The binder covered a β-sheet surface on a cupin type-2 domain-containing protein from Faecalibacillus intestinalis, comprising a hydrophobic face and an adjoining edge strand flanked by charged residues. Every statement about binding was deduced from predicted structures, and neither structures nor outcomes were measured.

Target sequence: MFETEDEDLKYTLKWLVPNSQKNDMEPIIITLQPGGQYKEDKPHEGEEFGYVLTGSIFLHLGDKKNKVRKGESFYFKPRANHYISNPGKNEAKVVWVSTPPMF

Starting binder sequence: SKEDEMLLNIALELQPMIMELGKKSEKQLKRVFETIKANGVKGVKVQDDEKNGLSVIFPVSPKMLKAFKEALAEVEKADQ

The two are predicted to dock like this:
């Protein structure tokens, strides 16, 4: 399974489906350490979906911020800059899917 | 690993719902999730504004997934 990490932003990404080109979707697992976040993405066509496996995260969409807890999902069409963050004290894991693949 | 297998299985189980989400316009999806919320499914948050677009936060449970499929069918029928 392919994976990368970012020490400055404090995340690890794992790609779940090597041949995601059969679908327009790219599913990943992202692990955010305490204080971590993913890089901020620009608006794009498509949509993003996430499911929080452990911990909690904040979903940032433009100037809005919403907490997403373990067992909850989020979905949006990204018409603004967006990213997820973990300002808490515990690790967070999220199944995160983008259409088109953007990770 | 065992964790990676579990996570992949969850992604695969959610794939049909994610595919249906991708086939619908923002207006249709807003109607779907507002319908689910109006029918008493707790924990559904719908936010829609012109600047940031539509976003939805919801619990993942058998009740929620059933409500999603039913609301989708209702919205598709109304658009025909």
């Amino acid at each position: 399974m392919f994976e990368t990490e970012d020490e400055d932003l404090k995340y690890t990404l794992k790609w779940l489906v090597p041949n995601s080109q059969k679908n327009d979707m790219e599913p990943i697992i992202i692990t955010l350490q305490p204080g971590g976040q993913y890089k901020e993405d620009k608006p794009h066509e498509g949509e993003e979906f996430g499911y929080v496996l452990t911990g909690s995260i904040f979903l940032h969409l433009g100037d809005k911020k919403n907490k997403v807890r373990k067992g909850e999902s989020f979905y949006f069409k990204p018409r603004a800059n967006h990213y997820i963050s973990n300002p808490g004290k515990n690790e967070a894991k999220v199944v995160w899917v983008s259409t088109p693949p953007m990770f | 690993s065992k964790e990676d297998e579990m996570l992949l299985n969850i992604a695969l189980e959610l794939q049909p719902m994610i595919m249906e989400l991708g086939k619908k316009s923002e207006k249709q999806l807003k109607r779907v999730f507002e319908t689910i919320k109006a029918n008493g499914v707790k924990g559904v948050k719908v936010q829609d504004d012109e600047k940031n677009g539509l976003s939805v936060i919801f619990p993942v449970s058998p009740k929620m997934l059933k409500a999603f499929k039913e609301a989708l069918a209702e919205v598709e029928k109304a658009d025909q």

In the starting model, the binder's first helix lay across target Phe49, Tyr51 and Leu53. Binder residues 54, 56, 58 and 60, along and just beyond its second strand, formed backbone hydrogen bonds with target Lys77, Tyr75, Ser73 and Gly71, respectively. Each trial altered the best binder so far, termed the parent, and was compared with it.

For the Asn39Arg variant in trial 1, predicted binding strength persisted. Neither side chain at this second-helix position engaged the target consistently, so the added charge had no evident partner. The starting design remained the parent.

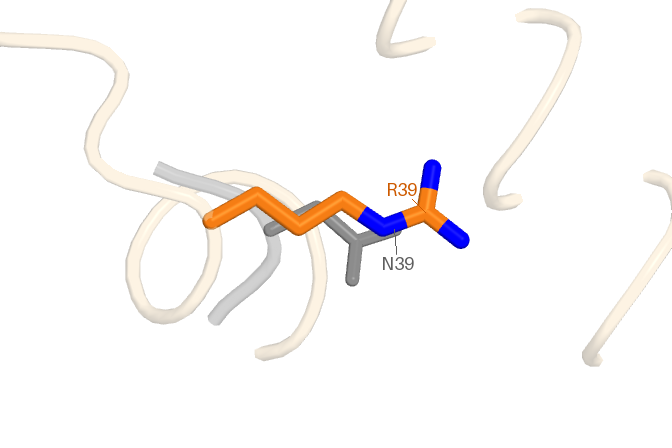
Asn39Arg, with no target residue near enough to draw; close-ups show old side chains in gray, new ones in orange and target residues in blue. Only one of the repeated predictions is pictured each time, with dashes for its possible hydrogen bonds; some don't hold up in repeat predictions, and the text doesn't count them.

In trial 2, the combination of Asn39Arg, Lys45His, Val46Ile and Lys63Glu was predicted to be beneficial, and became the parent. None of the new side chains made a steady target contact. However, Lys45 in the first strand had lain near target Arg69, and the largely neutral histidine may have relieved repulsion. Binder Asp4 also gained a salt bridge to target Lys93, although no single substitution could be credited with the improvement.

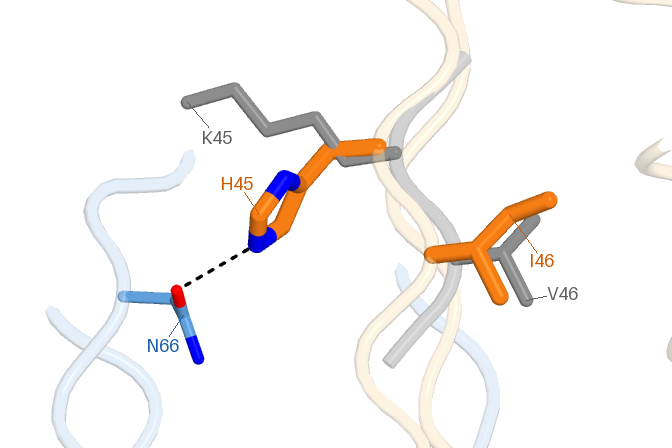
Lys45His and Val46Ile beside target Asn66.

With Gln28Lys in trial 3, predicted binding improved greatly, and the variant was carried forward. Neither residue at this second-helix site contacted the target steadily, but the binder shifted position. Its Leu8 settled on target Tyr51 and Leu53, and its Asp4 paired with target Lys70. Binder Glu3 left target Leu53 and Lys93, and Asp4 lost a salt bridge to target Lys14. The new seating may have been more favorable, but the contacts did not explain how the lysine produced it.

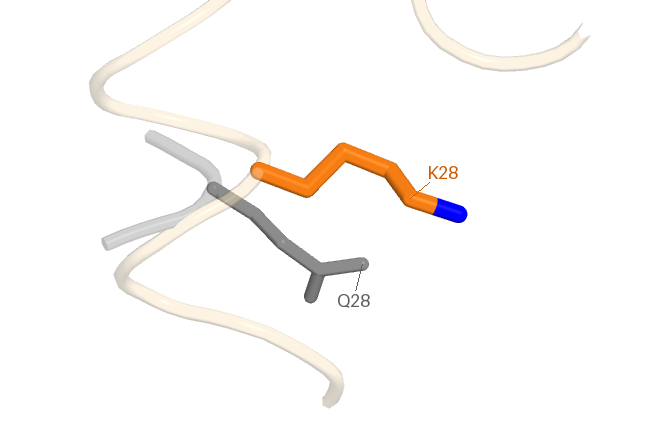
Gln28Lys, with no target residue within drawing range.

Trial 4 evaluated Val56Leu, which neither helped nor hurt modelled binding. Leucine kept the second strand's backbone hydrogen bond to target Tyr75 and added side-chain packing against it, while binder Lys23 lost its salt bridge to target Asp24. The parent was retained.

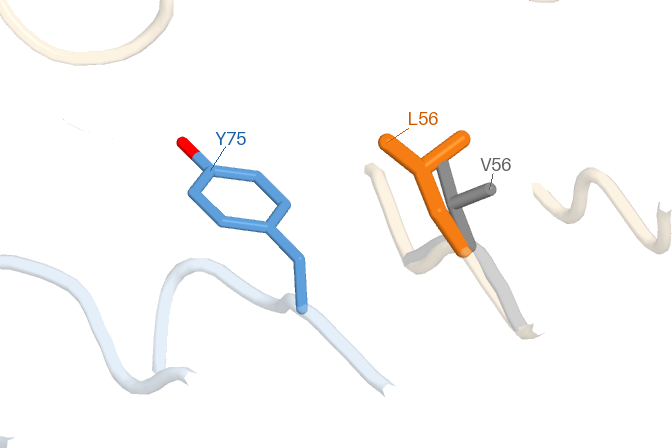
Val56Leu beside target Tyr75.

Lys51Glu, in trial 5, was expected to leave binding unchanged and was not adopted. Both residues in this binder loop only grazed target Arg79, probably too loosely for the charge reversal to matter.

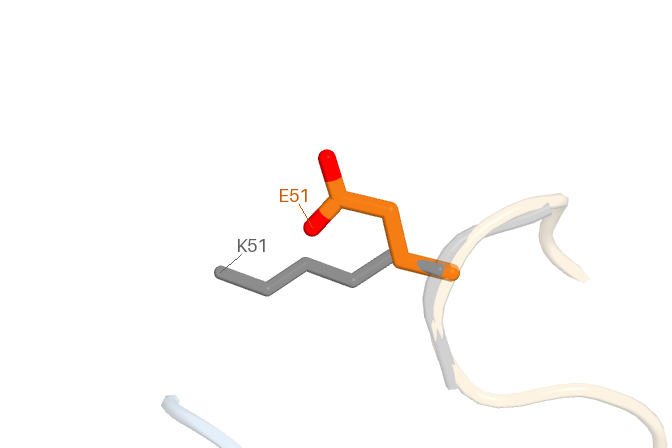
Lys51Glu, with no target residue close enough to show.

The computed outcome for Ile57Ser in trial 6 was flat, so the parent stood. Isoleucine in the second strand had rested on target Asn66 and Val68, whereas the small, polar serine touched target Phe74. A large hydrophobic side chain thus seemed dispensable here.

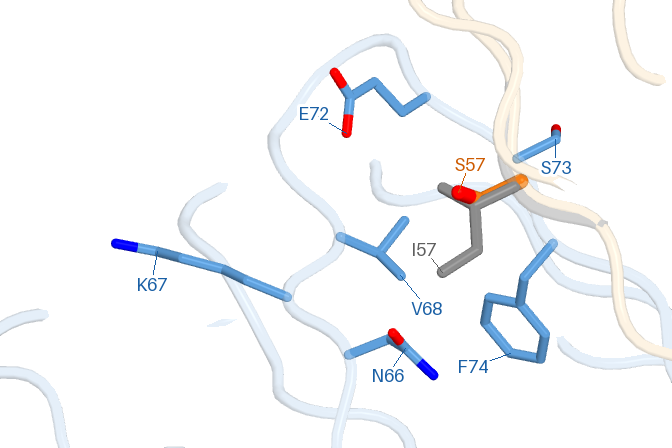
Ile57Ser among target Asn66, Val68, Phe74 and their neighbors.

For Leu29Gly in trial 7, predicted binding strength held steady, and the parent was kept. Removing this second-helix side chain eliminated its packing on target Tyr75. Binder Met19 gained contact with the same tyrosine, which may have compensated.

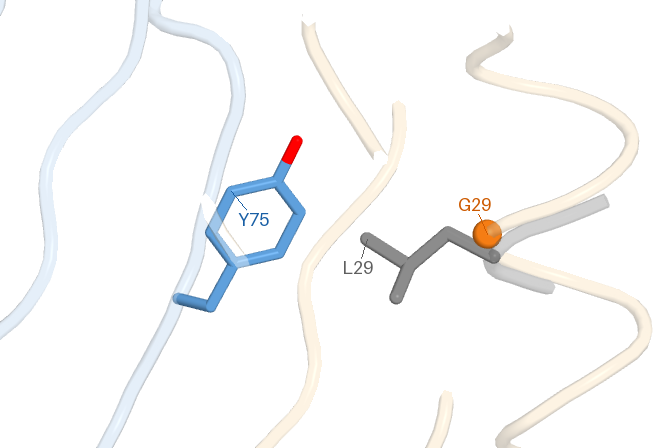
Leu29Gly next to target Tyr75.

In trial 8, Glu26Asp was neutral for predicted binding and was set aside. Glutamate in the second helix had lain against target Lys77 and formed a salt bridge with target Arg79. The shorter aspartate paired with Lys77 instead, suggesting that either basic neighbor could serve.

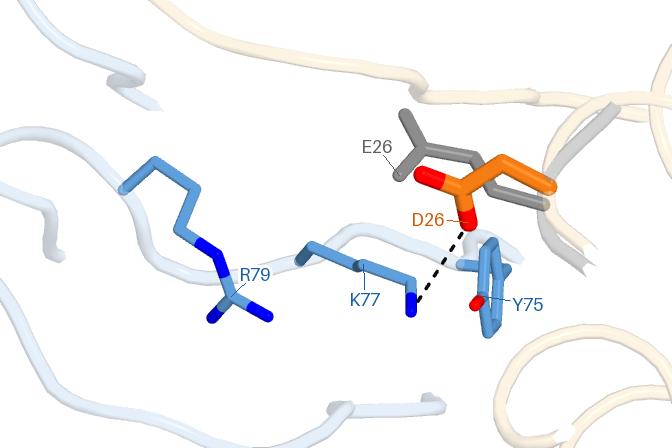
Glu26Asp with target Tyr75, Lys77 and Arg79.

Lys23Arg in trial 9 left modelled binding essentially untouched, and the parent remained. At the end of the first helix, arginine preserved the positive charge and the salt bridge to target Asp24. A backbone hydrogen bond to target Glu47 was lost without apparent cost.

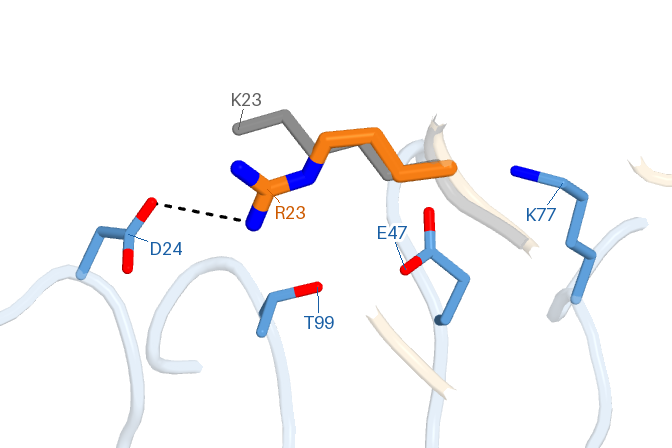
Lys23Arg near target Asp24, Glu47, Lys77 and Thr99.

Trial 10 evaluated Gly22Trp, which hurt predicted binding and was discarded. This first-helix glycine had approached closely enough for its backbone to hydrogen-bond with target Lys77. Tryptophan instead pressed against target Glu47, Tyr75, Phe76 and Lys77. That bond disappeared, as did the one between binder Lys23 and target Glu47, suggesting that the bulky ring obstructed the helix's close approach.

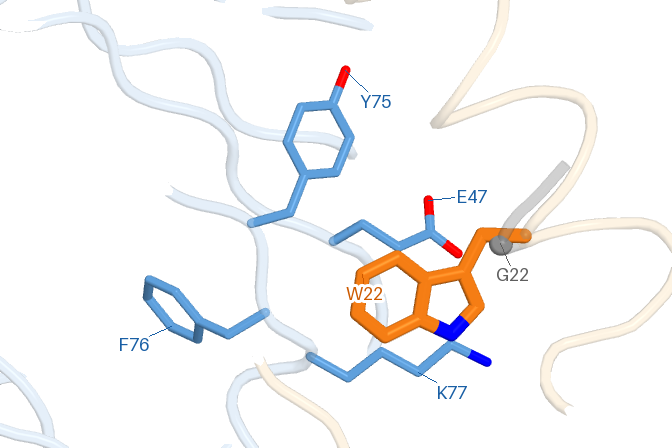
Gly22Trp against target Glu47, Tyr75, Phe76 and Lys77.

Together, Asp4Glu, Gln15Ile, Met19Tyr and Val56Trp were expected to weaken binding greatly in trial 11, and were not kept. The flexible Met19 in the first helix had fitted against target Glu47, Glu48, Phe49, Val97 and Thr99, whereas the rigid tyrosine reached only Met25 and Glu47. Binder Ile15 kept target Phe49 but lost Val97, and binder Lys23 lost its polar links. Glu4 retained the salt bridge to target Lys70, and Trp56 kept its backbone bond to target Tyr75 while packing against it. Disrupted packing at position 19 was a plausible cause, but was not isolated.

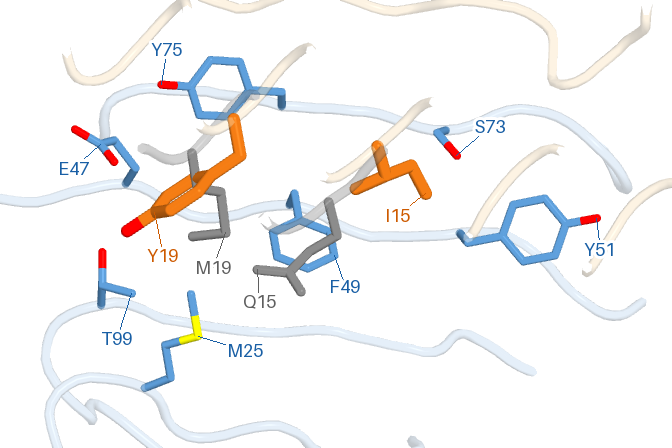
Met19Tyr and Gln15Ile near target residues including Met25, Glu47 and Phe49.

Trial 12 combined Lys23Arg, Gln47Lys, Asn52Asp and Val56Ile, with a flat computed outcome that left the parent in place. Asp52 in the second strand replaced glancing contacts with a salt bridge to target Lys64, but Arg23 lacked the bridge to target Asp24, possibly offsetting the gain. Binder Lys47 and Ile56 preserved hydrogen bonds to target Asn66 and Tyr75, respectively.

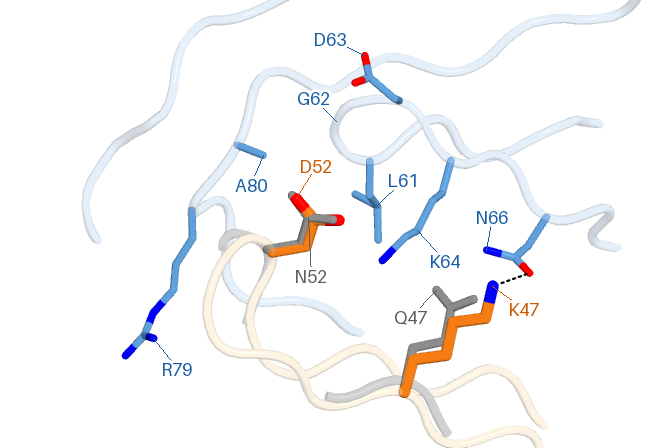
Asn52Asp and Gln47Lys near target residues including Asp63, Lys64 and Asn66.

For Gln47Arg in trial 13, predicted binding strength was maintained, and the parent stayed. This first-strand position exchanged a hydrogen bond to target Asn66 for packing on target Lys64. Binder His45 also lost a bond to Asn66 that was present in the parent, so neither bond appeared essential.

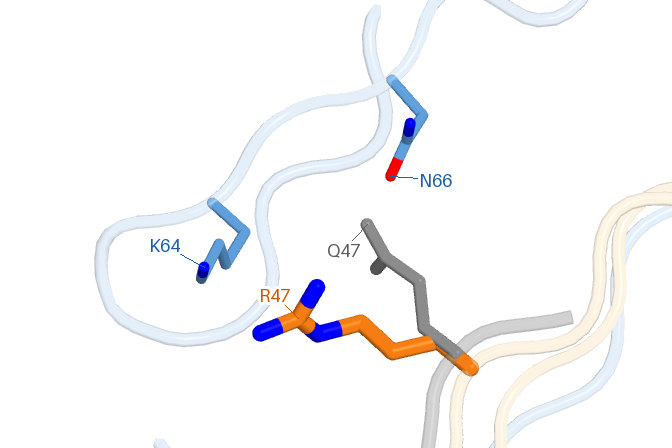
Gln47Arg beside target Lys64 and Asn66.

In trial 14, Asp49Ser was predicted to be neutral and was not carried forward. The first-strand aspartate had only brushed target Lys64, and serine made no lasting contact, so little attraction was probably forfeited.

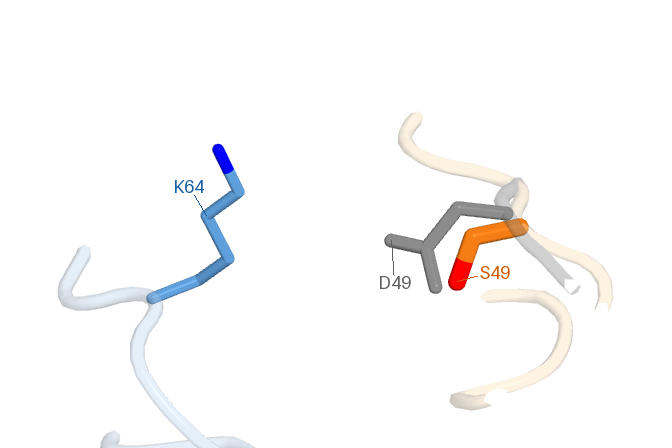
Asp49Ser near target Lys64.

With Leu7Ile, Glu26Asp, Leu29Ile and Gln47Asn in trial 15, expected binding was much the same, and the parent was retained. Ile7 in the first helix packed on target Tyr51, which leucine had scarcely reached, and Ile29 stayed on target Tyr75. Asp26 again paired with target Lys77, while the shorter Asn47 lost the hydrogen bond to target Asn66. These conservative substitutions seemed merely to redistribute contacts.

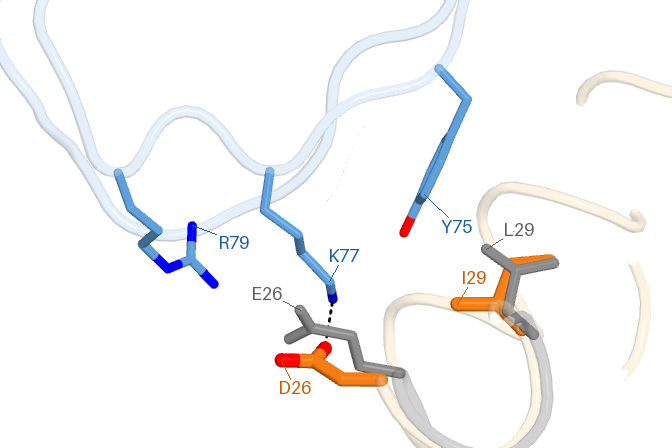
Glu26Asp and Leu29Ile with target Tyr75, Lys77 and Arg79.

Trial 16 evaluated Asp4Glu, Ala11Thr, Gln15Ile and Leu54Pro, which together made no clear difference to modelled binding and were not adopted. Glu4 still paired with target Lys70, Thr11 added target Phe49 to its Tyr51 contact, and Ile15 lay on target Phe49 and Val97. Pro54 kept the backbone bond to target Lys77, presumably through its carbonyl. Tolerance of Asp4Glu and Gln15Ile here pointed to Met19Tyr, Val56Trp or both as the likelier liabilities in trial 11.

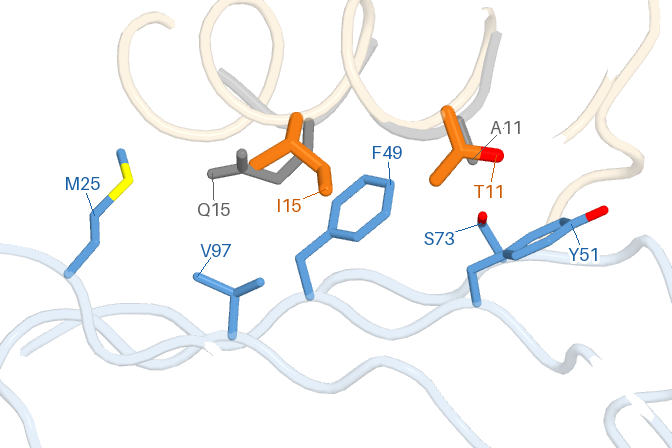
Gln15Ile and Ala11Thr near target residues including Phe49, Tyr51 and Val97.

In trial 17, Ile18Thr, Gln47Phe, Asn52Lys and Val56Leu were expected to leave binding about level, and the parent stood. Thr18 in the first helix kept contact with target Tyr75 and added Phe49, while binder Phe47 replaced hydrogen bonding to target Asn66 with packing. Leu56 again lay on target Tyr75. Lys52 remained as loosely engaged as asparagine, which may explain why its charge was tolerated.

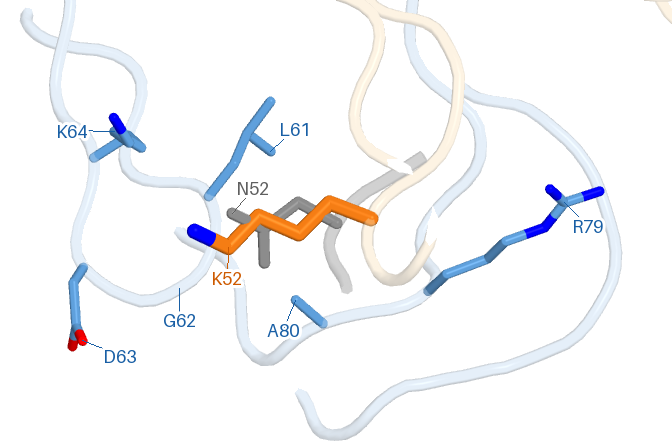
Asn52Lys near target residues including Asp63, Lys64 and Arg79.

The best design overall was that of trial 3, carrying Gln28Lys, Asn39Arg, Lys45His, Val46Ile and Lys63Glu. Its predicted binding was far better than that of the starting design, and its interface was modelled with confidence.

Final binder sequence: SKEDEMLLNIALELQPMIMELGKKSEKKLKRVFETIKARGVKGVHIQDDEKNGLSVIFPVSPEMLKAFKEALAEVEKADQ

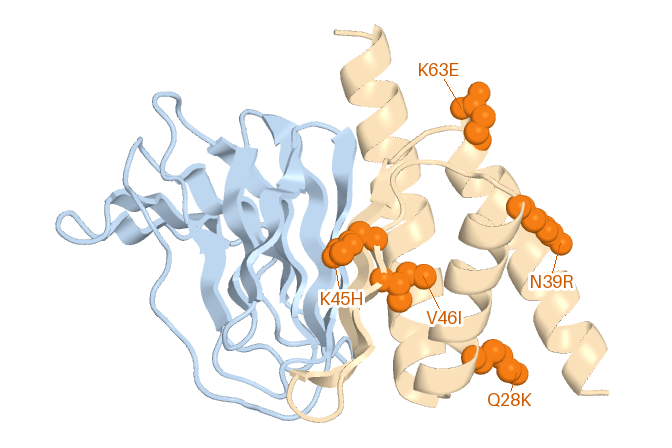
The final complex, with the target in pale blue, the binder in pale orange and side chains that differ from the start as orange spheres.

Overall, the predictions favored a binder that paired its backbone with the target's edge strand through positions 54, 56, 58 and 60, and laid a helix on the hydrophobic face. In that helix, Leu8 and a small residue at 11 covered target Tyr51, glutamine or isoleucine at 15 covered Phe49 and Val97, and the flexible Met19 spanned Glu47 to Thr99. Gly22 allowed close approach. Acidic residues at binder positions 4 and 26 complemented target Lys70 and Lys77 or Arg79, and a basic residue at 23 could pair with target Asp24.

The largest predicted gain came from Lys28, apparently indirectly, while binder positions 29, 47, 49, 51, 52 and 57 tolerated changes in chemistry. The predictions argued against tryptophan at 22 and, less conclusively because these changes came in groups, against large aromatics at 19 and 56 and a positive charge at 45 near target Arg69.